The target was an anti-sigma factor antagonist from Victivallis.

Target sequence: MELDFKSENGVTVLTMSGRLDSATSGPAEQKISEELSRGGSWIVLMRDLEYVSSAGLRVFLLMAKRLRAAGGKLALAEPAPGVREVLDISGFSTIFTICGDLNDARTALQ

Starting minibinder sequence: NELSDEEIEEIKKKLAEAMKEAMKKASPESHKLIDIQYELFKWFLEEAPGIFSKEDFEKYIELYKEGDIEALKEATIELFEYFLKN

All structures and outcomes here were computed, and none was tested in the lab.

The first variant, with binder mutations K32→I / L40→V / F83→V / L84→Q, was predicted to be very harmful. In the starting design, K32 formed a salt bridge with target E85, L40 touched target L57, and F83 and L84 covered the target helix around K65. The variant could not be placed reliably, perhaps because it gave up a charge pair and much nonpolar surface at once. The starting design remained the incumbent, the best so far.

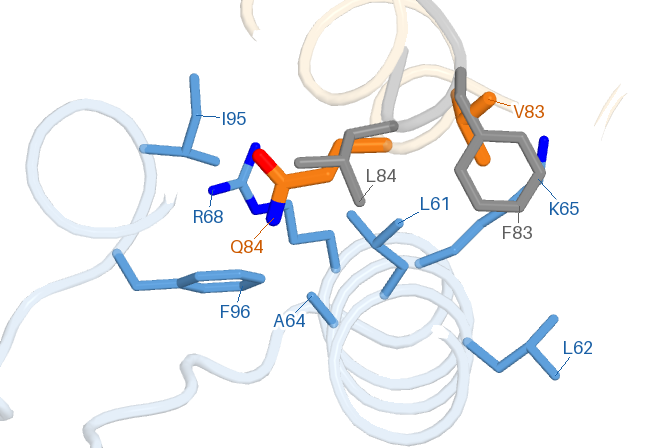
L84→Q and F83→V laid onto the earlier pose near target L61, K65 and R68, with old side chains gray, new ones orange and target residues blue. Dashes in these pictures mark polar contacts in a single prediction; the text counts only contacts that most of the models share.

D35→N / L40→V / F80→L / E81→D was computed to be unfavorable. The shorter V40 no longer reached target L57, and N35 only grazed target S54. L80 kept the phenylalanine's partners, target L61, F92 and I95, and D81 still met target I95. Smaller side chains may have filled the interface less well.

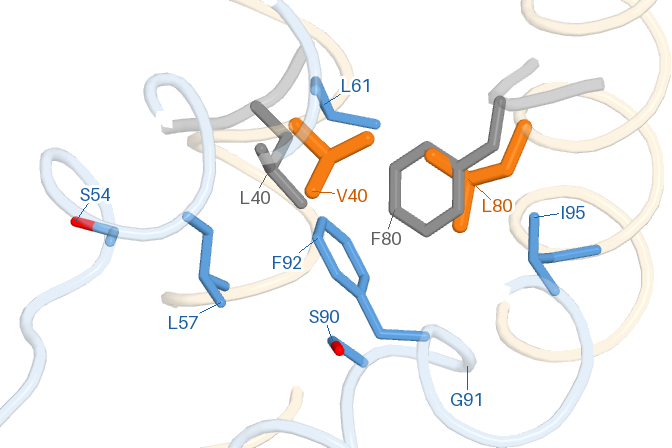
F80→L and L40→V among target L57, L61, F92 and I95.

I36→D / I77→G / F83→L was predicted to be very harmful and yielded no trustworthy complex. I36 had rested against target S54 and S90, I77 against target G91, T94 and I95, and F83 against target L61 and K65. Burying an aspartate is costly, and glycine both removes a side chain and weakens a helix, so either could have contributed.

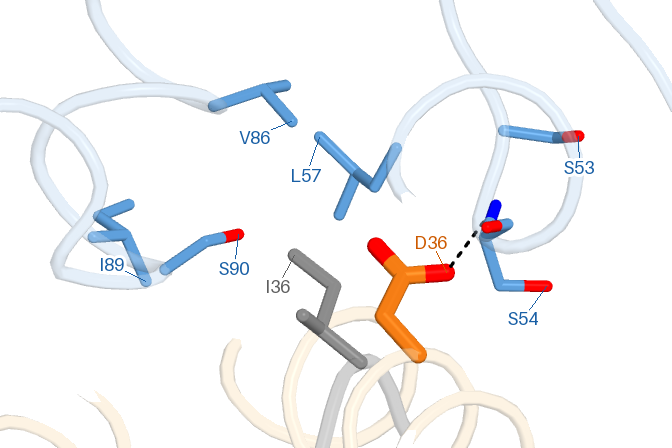
I36→D near target S54, I89 and S90.

L33→M / E74→K / L84→I was predicted to be helpful and became the incumbent. M33 touched target I89 as the leucine had, and position 74 made no lasting contact before or after. I84 kept target A64 and R68 but traded K65 for L61, while binder K85 settled against target R68. The branched isoleucine may have suited this nonpolar patch better, though its effect was not isolated.

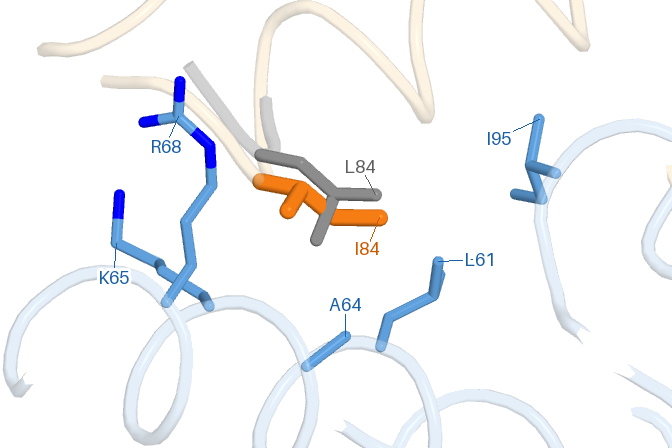
L84→I beside target L61, A64, K65 and R68.

K32→L / I77→L / F80→M / F83→S came out as unfavorable. S83 kept a backbone hydrogen bond to target K65 but lost the ring's packing against target L61, L62 and K65. L77 lost target T94, M80 retained the old partners, and position 32 touched the target only lightly either way. Binder K73 also lost its hydrogen bond to the target D88 backbone, and a new one from binder D35 to target S54 apparently did not compensate.

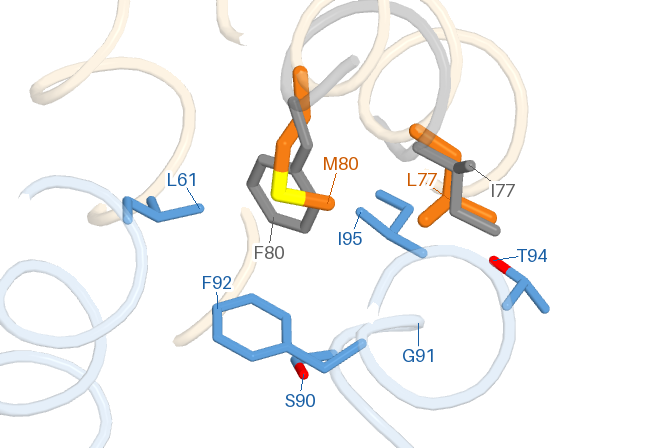
F80→M and I77→L near target L61, G91, F92, T94 and I95.

For I36→T / F44→W / F83→V, the computed effect was strongly unfavorable. T36 still met target S54 and S90, and W44 pressed against target L61, which F44 had only brushed. V83, however, held only the backbone bond to target K65, and binder W43 lost target L62. Uncovering the target's L61 and L62 on this side was a plausible cost.

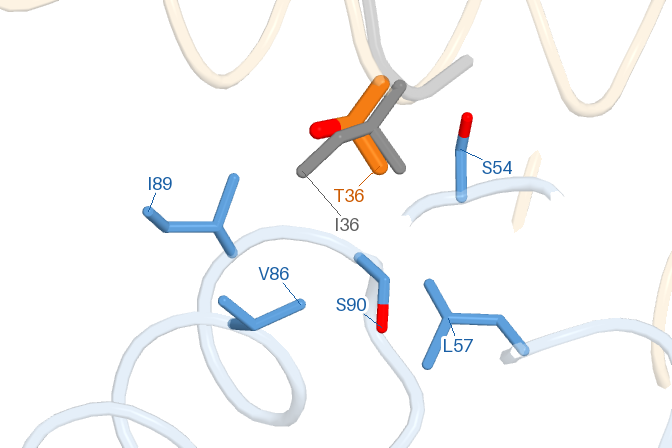
I36→T near target S54, V86, I89 and S90.

F80→Q / K85→E was predicted to be harmless, with no clear gain, and was not kept. Q80 preserved the ring's contacts with target L61, F92 and I95 and added a hydrogen bond to the target S90 backbone. Binder E85 turned the lysine's contact with target R68 into a salt bridge, while binder L40 lost target L57. The new polar bonds thus brought no net benefit.

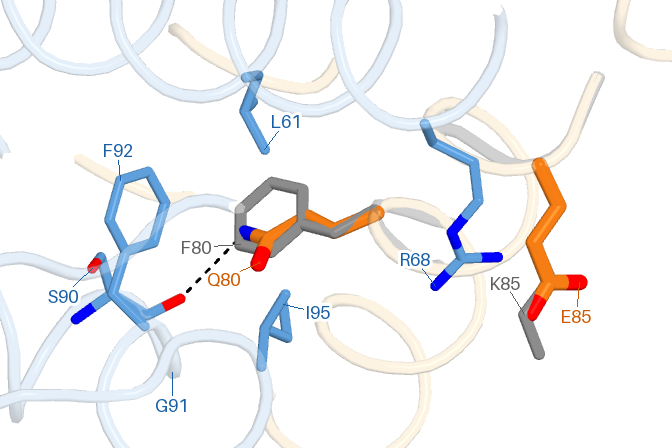
F80→Q and K85→E with target L61, R68, S90, F92 and I95.

K32→Y / E81→Y / F83→M / I84→W was predicted to be very harmful. Y32 went beyond the lysine's light contacts, bonding to the target V52 backbone and touching target S53 and V86, whereas Y81 lost a faint contact with target I95. M83 gave up target L61, L62 and K65 and merely skimmed R68. W84 gained target I95 and a backbone bond to R68 but left L61. The added bulk may have displaced the binder's last helix from the target leucines.

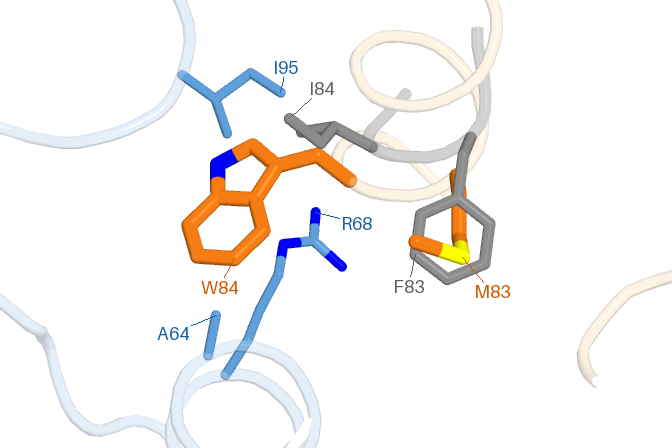
I84→W and F83→M near target A64, R68 and I95, with the old binder laid onto the new pose.

F44→L / K54→R / F80→Q / E81→R was computed to be favorable and took over as the incumbent. Q80 again combined the old packing with a bond to the target S90 backbone. R81 bonded to the target T94 backbone, where E81 had only brushed target I95. L44 dropped a slight contact with target L61, and binder position 54 stayed off the interface. Binder I36 also gained target I89, and binder Q37 bonded to its backbone. Since Q80 had brought no gain alongside K85→E, the long reach of R81 was a reasonable but unproven explanation.

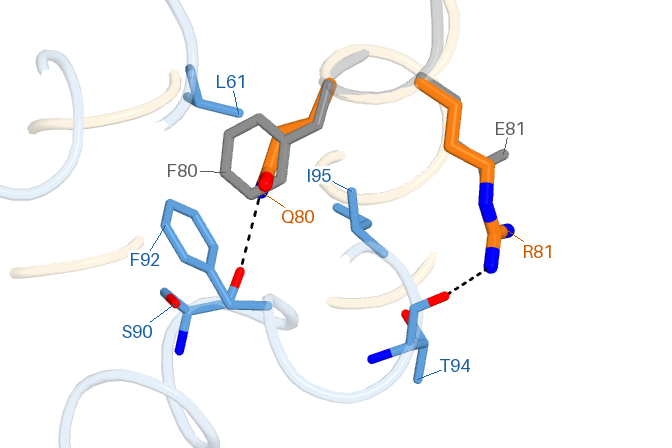
F80→Q and E81→R beside target L61, S90, F92, T94 and I95.

The prediction for Q37→K / E47→N / Q80→V / I84→L was very harmful. V80 kept only target I95, losing target L61, F92 and the S90 bond. L84 held target A64 and regained K65 but left L61 and R68. K37 shifted its hydrogen bond from the backbone of target I89 to that of S90, and N47 lost a faint contact with target L62. Positions 80 and 84 both withdrawing from target L61 probably mattered.

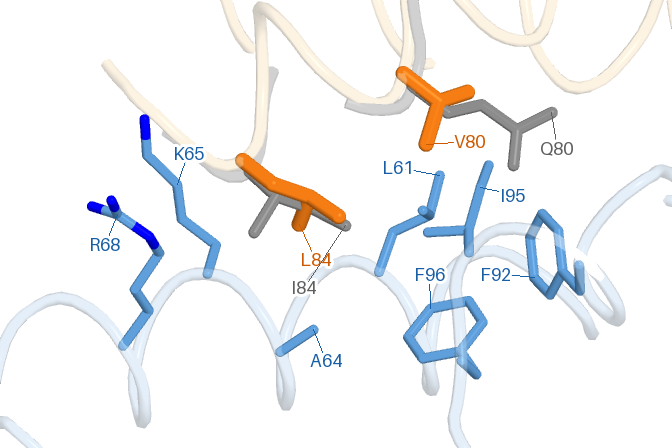
I84→L and Q80→V among target L61, A64, K65, F92 and I95.

E21→A / I51→A was predicted to be very helpful and became the incumbent. Neither position, one in the binder's first helix and one in a loop, held a lasting target contact before or after. Binder I36 gained target V86, and binder F83 lost its backbone bond to target K65. These shifts did not explain so large a gain, which may have arisen within the binder's own fold.

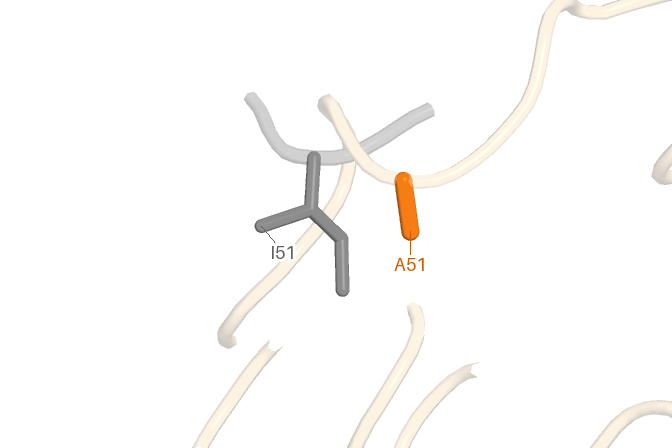
I51→A, with no target residue near enough to be drawn.

Q37→E / K73→E / R81→N / F83→L was computed to be strongly unfavorable. The hydrogen bonds from binder positions 37, 73 and 81 to the backbones of target I89, D88 and T94 all disappeared. Glutamate cannot donate to a backbone carbonyl, and asparagine was probably too short. L83 exchanged the ring's packing for a backbone bond to target K65. A new salt bridge between binder E47 and target R58 did not rescue the variant.

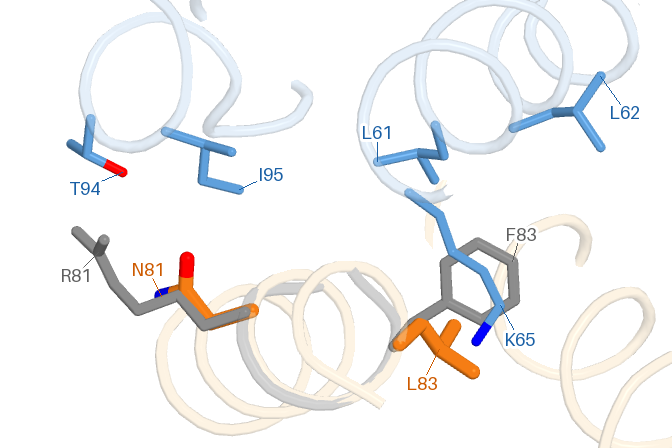
F83→L and R81→N near target L61, L62, K65, T94 and I95.

K73→R / I77→F / Q80→D / F83→L was predicted to be very harmful, and no dependable binding mode emerged. K73 had bonded to the target D88 backbone, and F83 had covered target L61, L62 and K65. D80 would have put a charge among target L61, F92 and I95 without the glutamine's ability to donate a bond to S90. F77 may also have been too bulky where I77 had fitted against target G91.

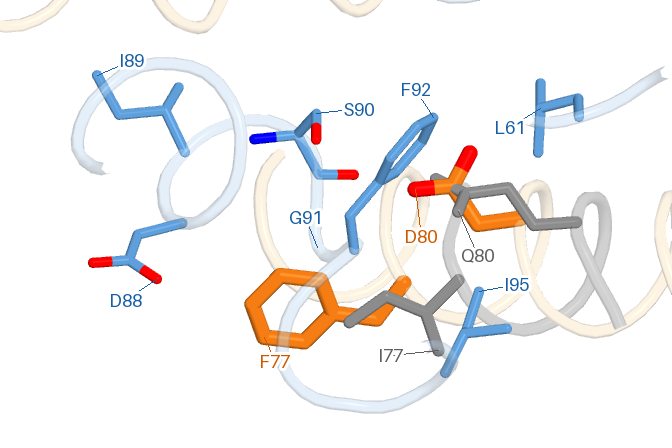
Q80→D and I77→F near target L61, S90, G91, F92 and I95.

E29→K / W43→K / T76→A was computed to be strongly unfavorable. Positions 29 and 76 had no lasting target contact in either form. W43 had spanned target R58, L61 and L62, whereas K43 met target A55 and R58, leaving the leucines and bringing like charges together. Binder I36 also lost target V86 and S90. The tryptophan's loss was the likeliest cause.

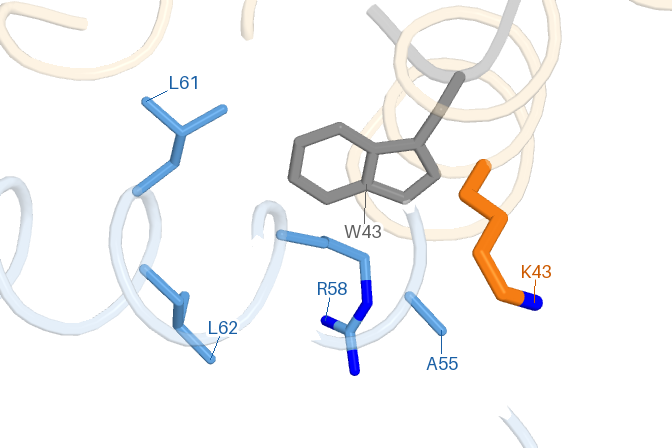
W43→K beside target A55, R58, L61 and L62.

Q80→L / I84→T was predicted to be very harmful. L80 retained target L61, F92 and I95 but could not bond to the target S90 backbone. The smaller, polar T84 only grazed target L61, A64, K65 and R68, where isoleucine had sat firmly against all but K65. Either the lost bond or the looser fit could have been responsible.

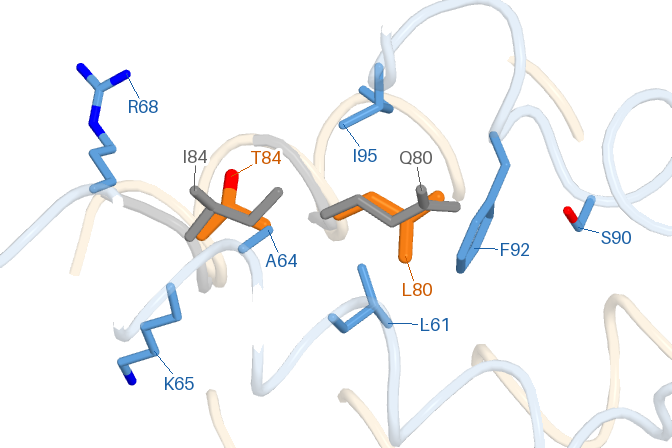
Q80→L and I84→T among target L61, A64, R68, S90, F92 and I95.

W43→K / K73→Q / K85→E was computed to be strongly unfavorable. K43 again abandoned target L61 and L62, this time scarcely reaching target R58. Q73 lost the bond to the target D88 backbone, and binder E85 touched target R68 as the lysine had, without a salt bridge. Binder L44 picked up target L61 and binder E47 paired with target R58, but these apparently could not replace what was lost.

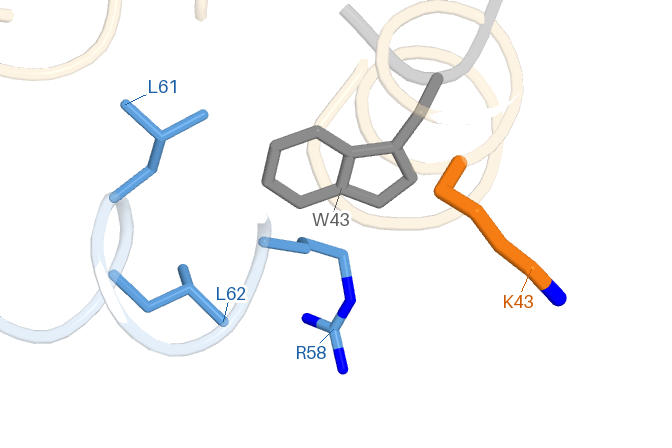
W43→K near target R58, L61 and L62.

The best design overall carried E21→A / L33→M / F44→L / I51→A / K54→R / E74→K / F80→Q / E81→R / L84→I. It was predicted to be much better than the start, with a confidently modelled interface.

Final sequence: NELSDEEIEEIKKKLAEAMKAAMKKASPESHKMIDIQYELFKWLLEEAPGAFSREDFEKYIELYKEGDIEALKKATIELQRYFIKN

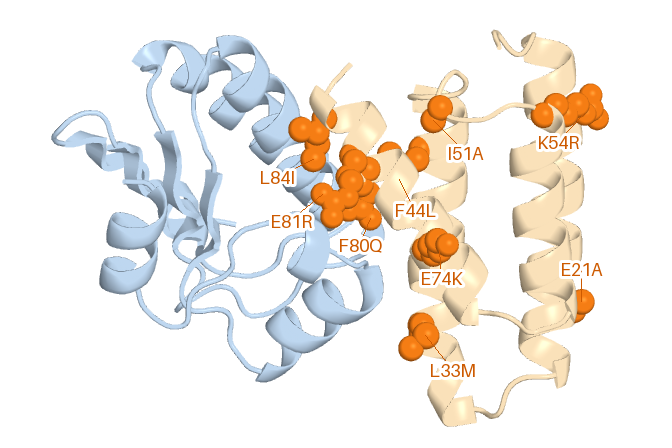
The final complex, with the target pale blue, the binder pale orange and side chains that differ from the start as orange spheres.

The predictions favored a binder whose second and fourth helices covered the target's nonpolar surface around L61, L62, F92 and I95. That meant aromatic rings at binder positions 43 and 83, isoleucine at 84, and aliphatic side chains at 33, 36, 40 and 77 against target I89, V86, L57 and G91, respectively. They also favored hydrogen-bond donors able to reach the target backbone from D88 to T94, namely binder Q37, K73, Q80 and R81. Glutamine at 80 served both purposes, although phenylalanine was also tolerated. Away from the interface, the alanine pair at binder positions 21 and 51 was strongly favored.

Because mutations always came in groups, these individual preferences were inferences. The predictions argued against replacing binder W43 or F83, shrinking positions 40 and 77, putting polar or very bulky residues at 84, and placing acids at 36, 37, 73 or 80. New salt bridges to target R58 or R68 never coincided with a predicted gain.